A surface crowded with arginines and lysines, with leucines lying among them, asks a binder to accommodate positive charge and exposed hydrocarbon side by side. That was the problem at this mostly helical site on bacterial large ribosomal subunit protein bL17. All structures and binding outcomes here were computed predictions, not measurements.

Target sequence: MRHNVHGRKFSRTSNQRRALLKGLLNSLLEHDKIKTTEAKAKTLRPLVERMITLARTDTMANRRLAFSRLGQKKTVKRLFETVAPRYAERKGGYSRIVRIGVRTGDAAMIAQIELI

Starting minibinder, 94 residues: EEEEEEEGEELSEEEREALLAEIRAEIEEVLSSDGEVSEEEIDEFAGRADIVISLVEKAAAEGPSEEALEELVELEKEAEDALFLLVERFEEQQ

A model of the two together, with the target as the first chain:
């Protein structure tokens, strides 16, 4: 089935997705846990763990790259100074996903992704 | 001695550019199509996005041209956007 080719390629939808991703990453790094759909949590896990791995090496270049991804100085500071040091001697696996339950109405599976 | 360690890590320059061209084409296909999405497709594309992320991190660490780094960062953002689009489509199917 073919939708209107013009309607689904708008940059405004892309802007909203980019803002959503950035917001989810910032919230997770600020609060150590967030709730979202299971599919989004699974996609976020490697991204946030990559951010933590990046932050194990504290350089100006890595801080600039983290800021490009997160857009908030406070979160970047927390990532490098608080979050990443927790995992300095860990072999990976900085987060986990826990199913919470289905949402009413559309039955979407909701999960919590949390930093360990 | 460590200098060669950095050069021997990855593909030739020609192979790298071909890989990036493939990834750009895959991003365009995702952004322009509306077919069904499987978890396998999401996982495969996540691997492509990770390649771009790795190249951005290497470019940032090595300190080459600022223009080249900015182009890779933009490609990374495009790949992440396409990845989240695939996830949204998958969720709409469920």
């Amino acid at each position: 089935m073919r939708h209107n080719v013009h309607g689904r390629k708008f940059s405004r939808t892309s802007n909203q997705r980019r803002a959503l991703l950035k917001g989810l990453l910032n919230s997770l790094l600020e609060h150590d846990k967030i709730k979202t759909t299971e599919a989004k949590a699974k996609t976020l896990r490697p991204l946030v763990e990559r951010m933590i791995t990046l932050a194990r090496t504290d350089t100006m270049a890595n801080r600039r790259l983290a800021f490009s991804r997160l857009g908030q100085k406070k979160t970047v500071k927390r990532l490098f100074e608080t979050v990443a040091p927790r995992y300095a001697e860990r072999k990976g696996g900085y987060s986990r996903i826990v199913r919470i339950g289905v949402r009413t109405g559309d039955a979407a599976m909701i999960a919590q992704i949390e930093l360990i | 001695e460590e200098e060669e360690e950095e050069e021997g890590e990855e593909l030739s320059e020609e192979e790298r550019e071909a890989l990036l061209a493939e990834i750009r084409a895959e991003i365009e296909e995702v952004l322009s199509s509306d077919g069904e999405v499987s978890e396998e497709e999401i996982d495969e594309f996540a691997g492509r996005a990770d390649i771009v992320i790795s190249l951005v991190e290497k470019a940032a660490a090595e300190g080459p041209s600022e223009e080249a780094l900015e182009e890779l960062v933009e490609l990374e953002k495009e790949a992440e956007d396409a990845l989240f689009l695939l996830v949204e489509r998958f969720e709409e199917q469920q």

The binder engaged the site through its second and third helices. Each trial made changes to the parent, meaning the best design so far, and only a variant that scored above the parent was carried forward.

Trial 1, E78Q+E88R, scored far below the parent. On binder helix 3, Glu78 had grazed target Arg18, and Glu88 had rested against target Arg17. The variant could not be placed reliably. Putting one arginine beside another while removing a nearby acid plausibly created repulsion, though neither change was tested alone.

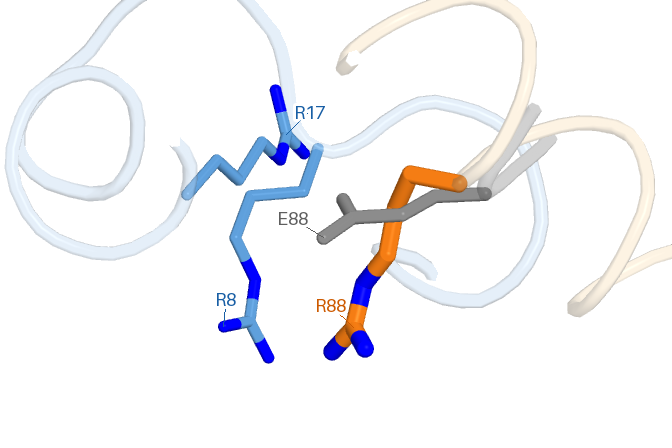
E88R near target Arg8 and Arg17, with the old side chain gray, the new one orange and target residues blue. Throughout, dashed lines are the polar contacts of just the one model drawn; the description keeps to bonds found in a majority of the models.

In trial 2, E74Q+E91Y brought a large predicted loss. Binder Glu74 had formed a salt bridge with target Arg18. Farther along helix 3, Glu91 had hydrogen-bonded to target Thr37, lain against Thr37 and Ala39, and paired with Lys40. No dependable complex emerged, perhaps because neither glutamine nor tyrosine could supply the charge for those bridges.

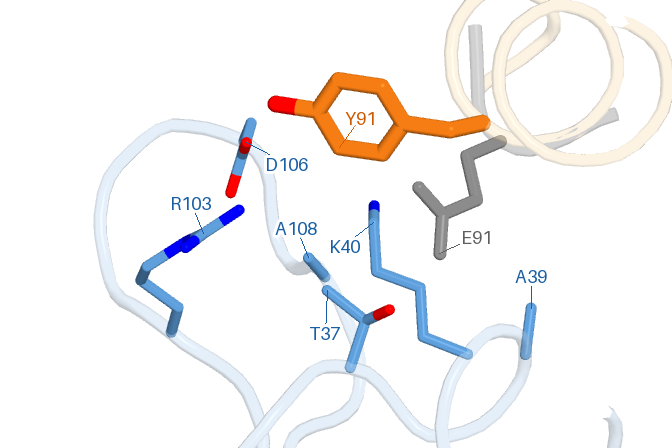
E91Y overlaid on the parent's pose, with target Thr37, Ala39 and Lys40.

D34Q+E74K, in trial 3, was predicted to bind much more weakly. Asp34, in a binder loop, had only brushed target Arg2, while the change at 74 reversed the charge facing target Arg18. Repulsion there was a reasonable suspect, but the variant's position was too uncertain to confirm it.

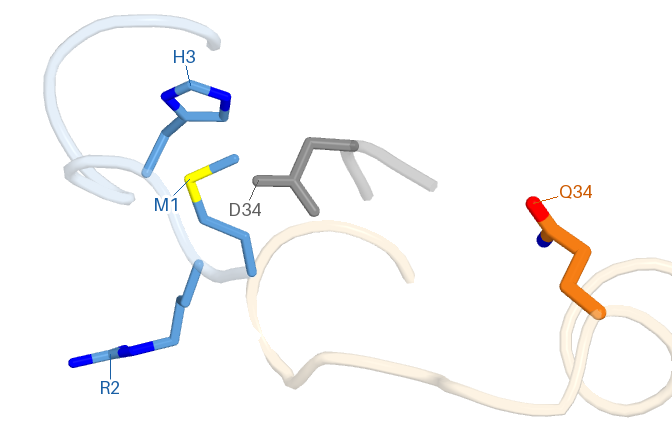
D34Q overlaid on the parent's pose, with target Met1, Arg2 and His3.

Trial 4 made I53V+E74R and underperformed in silico. On binder helix 2, the smaller Val53 still leaned on target Arg50, as isoleucine had. Binder Arg74 lost the bridge to target Arg18 and found no stable partner, which suggested that the charge reversal was the costlier change.

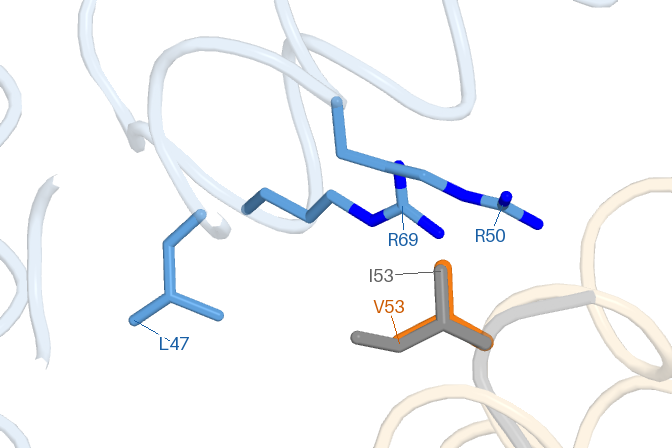
I53V beside target Leu47, Arg50 and Arg69.

With I53L+L85A, trial 5 fell far below the parent in silico. Binder Ile53 and Leu85 had lain against target Arg50 and Arg17, respectively, and the variant had no trustworthy placement. Arginine has a hydrocarbon stem that nonpolar side chains can cover, so shortening position 85 or reshaping position 53 may have removed useful packing.

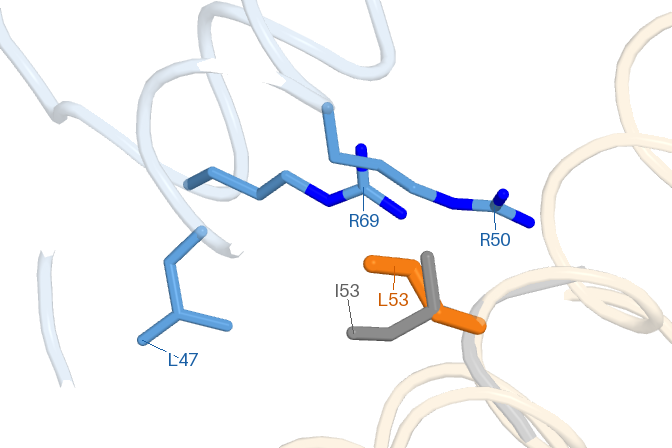
I53L overlaid on the parent's pose, with target Leu47, Arg50 and Arg69.

The changes in trial 6, L31Y+E57Q, were expected to hurt badly. Glu57, on binder helix 2, had bridged target Arg50 and Arg69 and touched Leu54, whereas Leu31, on helix 1, had scarcely reached target Arg17. Neither replacement held a lasting contact. The binder shifted, and its Ser54, Glu74 and Glu80 lost their respective contacts with target Arg50, Arg18 and Leu21. Since glutamine is nearly the size of glutamate, the missing charge seemed a likely cause.

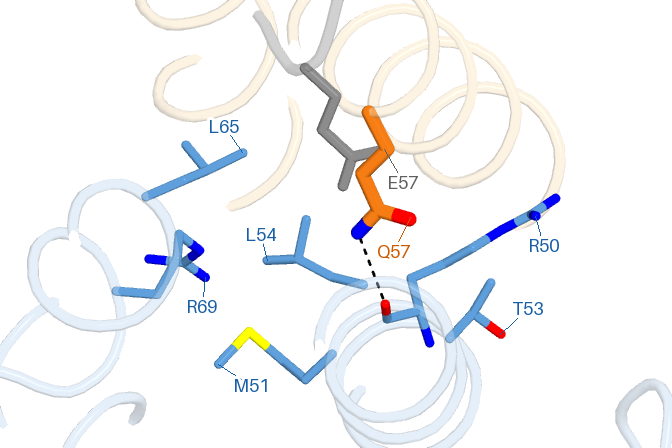
E57Q among target Arg50, Leu54, Leu65 and Arg69.

Trial 7, E57D+V73T, underperformed heavily in silico. Binder Val73 had made only a glancing contact with target Ser68. Aspartate kept the charge at 57 but was a carbon shorter, possibly too short to span target Arg50 and Arg69. Without a reliable structure, that remained an inference.

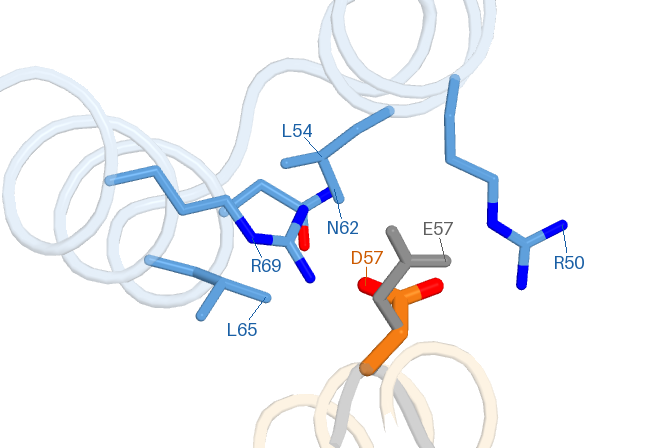
E57D overlaid on the parent's pose, with target Arg50, Leu54 and Arg69.

For L31T+I42A, trial 8 returned a large predicted loss. Binder Leu31 and Ile42 had hardly met target Arg17 and Thr43, so the contacts did not explain why the variant found no convincing placement. Shrinking these hydrophobic residues may have loosened the binder's own helical bundle.

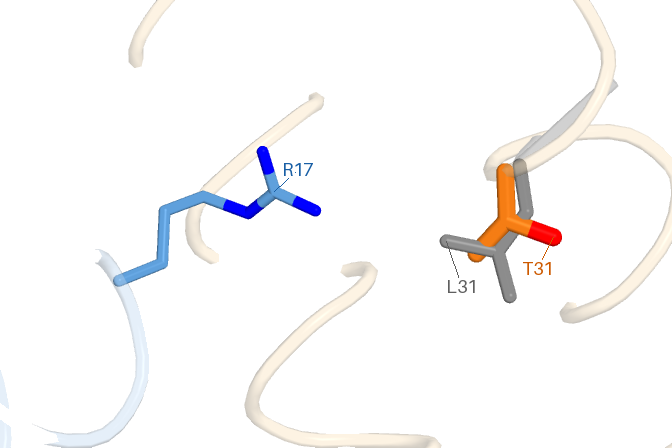
L31T overlaid on the parent's pose, with target Arg17.

D50K+E76D left trial 9 scoring far below the parent. Binder Asp50, on helix 2, had paired with target Arg50, and Glu76, on helix 3, with target Arg69. One change reversed a charge and the other shortened an acid's reach. Either could have accounted for the poorly defined complex.

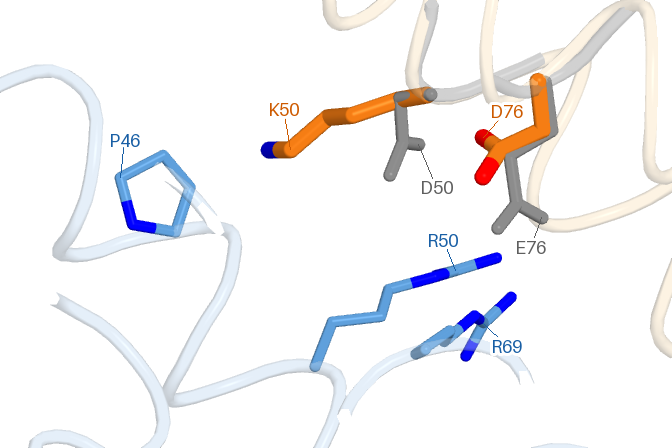
D50K+E76D overlaid on the parent's pose, with target Arg50 and Arg69.

In trial 10, V56F+E91D was predicted to bind far more weakly. Binder Val56 had nestled against target Leu65, and Glu91 had engaged target Thr37, Ala39 and Lys40. The new arrangement was uncertain. Phenylalanine may have crowded the leucine, or aspartate may have fallen short of its polar partners.

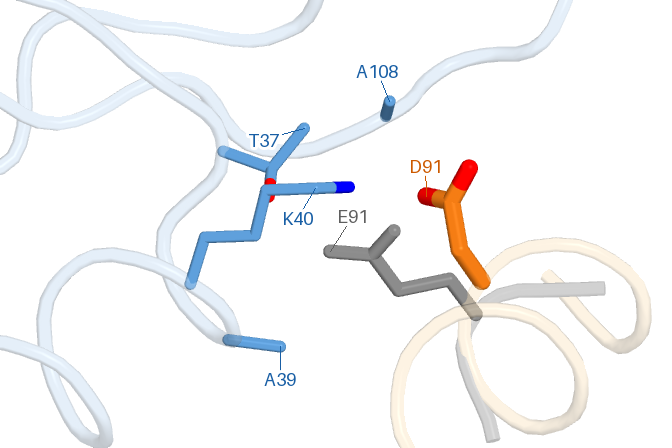
E91D overlaid on the parent's pose, with target Thr37, Ala39 and Lys40.

Trial 11 introduced E57T+E78Q, a large predicted loss. Binder Thr57 hydrogen-bonded to target Arg69 in place of glutamate's bridges to Arg50 and Arg69, and Gln78 gave up a faint contact with target Arg18. The hydrogen bond from binder Ser54 and the bridge from Glu74 also vanished, as in trial 6. A neutral polar group at 57 appeared to be a poor substitute for glutamate.

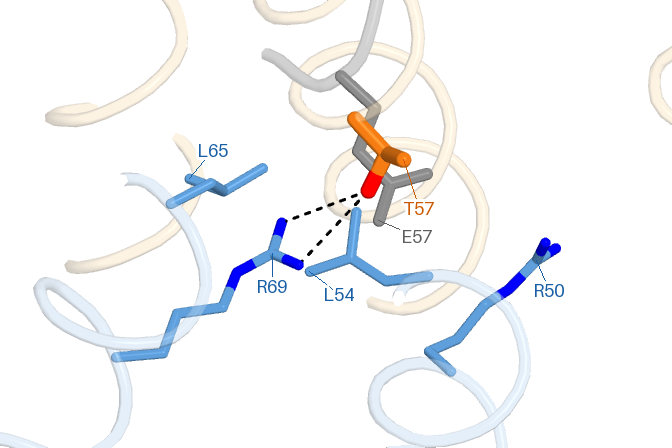
E57T beside target Arg50, Leu54, Leu65 and Arg69.

D50Y+E76D, in trial 12, greatly underperformed in silico. The changes again affected the binder's bridges to target Arg50 and Arg69, and no clear binding mode resulted. Sharing E76D with trial 9 cast suspicion on the shorter acid, although lysine and tyrosine might each have been unsuitable at 50.

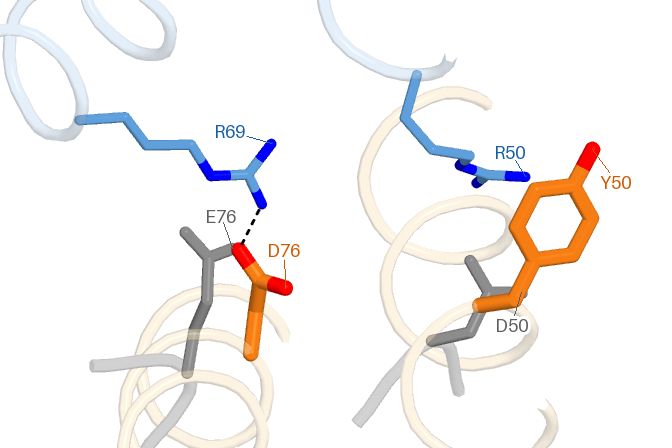
D50Y+E76D beside target Arg50 and Arg69.

Trial 13, L31E+E76W, was expected to hurt severely. Tryptophan replaced the binder acid that had paired with target Arg69, while glutamate put a charge on a helix 1 position that had only skimmed target Arg17. The complex was ill defined, and either a lost bridge or a disturbed binder fold was plausible.

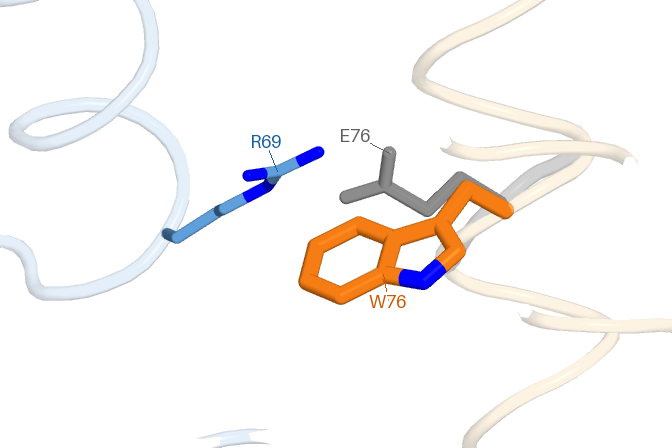
E76W overlaid on the parent's pose, with target Arg69.

In trial 14, D50V+E78D outperformed the parent in silico. Binder Val50 traded the salt bridge with target Arg50 for packing against Pro46 and Arg50. Binder Asp78 formed a bridge to target Arg18, while Glu74 lost its own. Arg18 had thus switched partners, and a compact nonpolar side chain may have suited the proline and arginine stem, but the credit could not be divided. Both changes were carried forward.

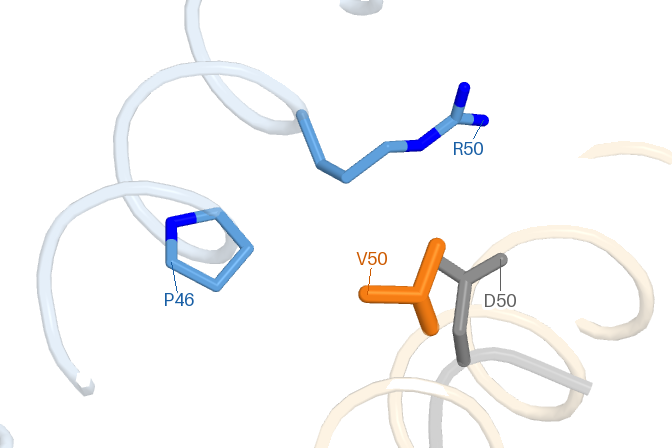
D50V beside target Pro46 and Arg50.

I53M+F84M, in trial 15, was predicted to bind more tightly than this new parent. Binder Met53 kept isoleucine's contact with target Arg50, extended to Met51 and Arg69, and made a backbone hydrogen bond with Arg69. Binder Met84 retained phenylalanine's contacts with target Arg17, Leu20 and Leu21, but not Leu24 or Thr43. The binder also lost the Asp78 bridge and a backbone hydrogen bond between its Asp81 and target Arg17. Methionine's flexible reach at 53 may have outweighed these losses, though neither change was isolated. Both were kept.

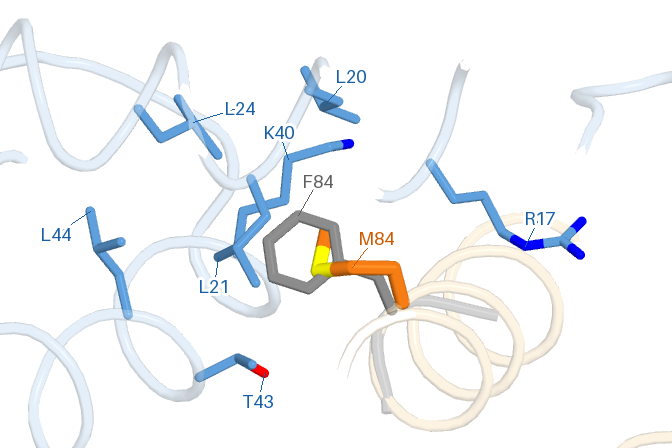
F84M among target Arg17, Leu20, Leu21, Leu24 and Thr43.

Trial 16 added A46M+D81N and scored below the parent. On binder helix 2, Met46 reached target Thr43, Pro46 and Leu47, where alanine had only grazed Pro46. However, binder Val50 lost its packing and Met53 lost target Met51. Binder Asn81 still touched target Ser14 but no longer hydrogen-bonded to it, and the salt bridge to target Arg17 became a hydrogen bond. The lost charge, or displacement of neighbours by Met46, may have outweighed the new packing.

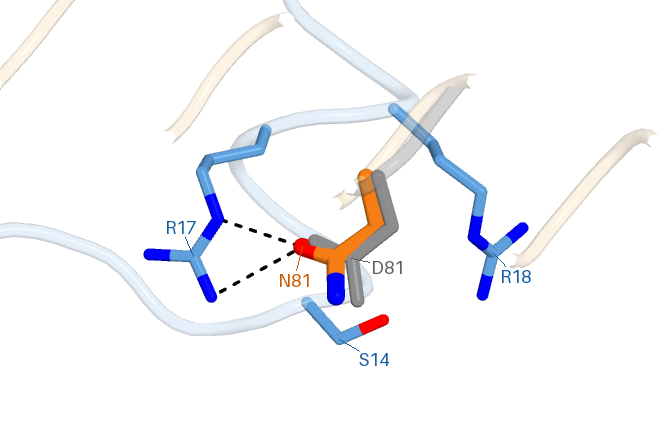
D81N beside target Ser14, Arg17 and Arg18.

The best design was that of trial 15, carrying D50V+I53M+E78D+F84M. It scored far above the start, and its interface was predicted with confidence.

Final sequence: EEEEEEEGEELSEEEREALLAEIRAEIEEVLSSDGEVSEEEIDEFAGRAVIVMSLVEKAAAEGPSEEALEELVELEKDAEDALMLLVERFEEQQ

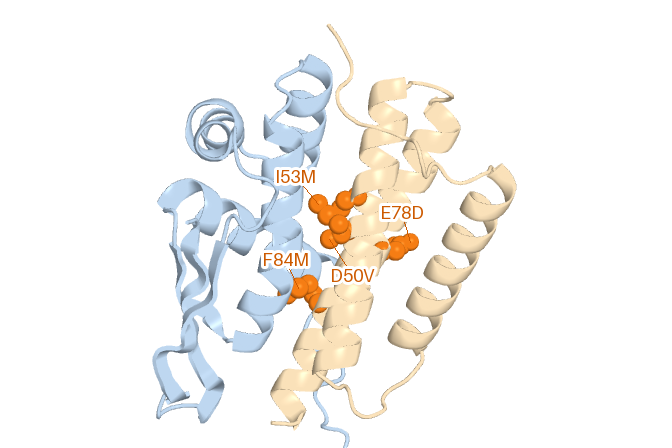
The final complex, with the target pale blue, the binder pale orange and the side chains of D50V+I53M+E78D+F84M as orange spheres.

Overall, the predictions favored well-placed acids around a nonpolar contact surface. The best binder kept Glu57 against target Arg50 and Arg69, Glu76 against Arg69, Asp81 against Ser14 and Arg17, and Glu91 against Thr37 and Lys40. For packing, it used compact Val50 at target Pro46 and Arg50, flexible Met53 at Arg50, Met51 and Arg69, Val56 at Leu65, and Met84 at Arg17, Leu20 and Leu21. Binder Leu83, Leu85, Val87 and Phe90 extended that surface along helix 3.

The predictions disfavored variants that neutralized those acids, shortened those glutamates, put positive charge at binder positions 50, 74 or 88, or replaced Leu31, Ile42 or Leu85. Because changes always came in pairs, each individual preference remained an inference. Not every salt bridge needed preserving: those from binder positions 50, 74 and 78 disappeared during predicted gains, suggesting that this target's arginines could serve as packing surfaces as well as charge partners.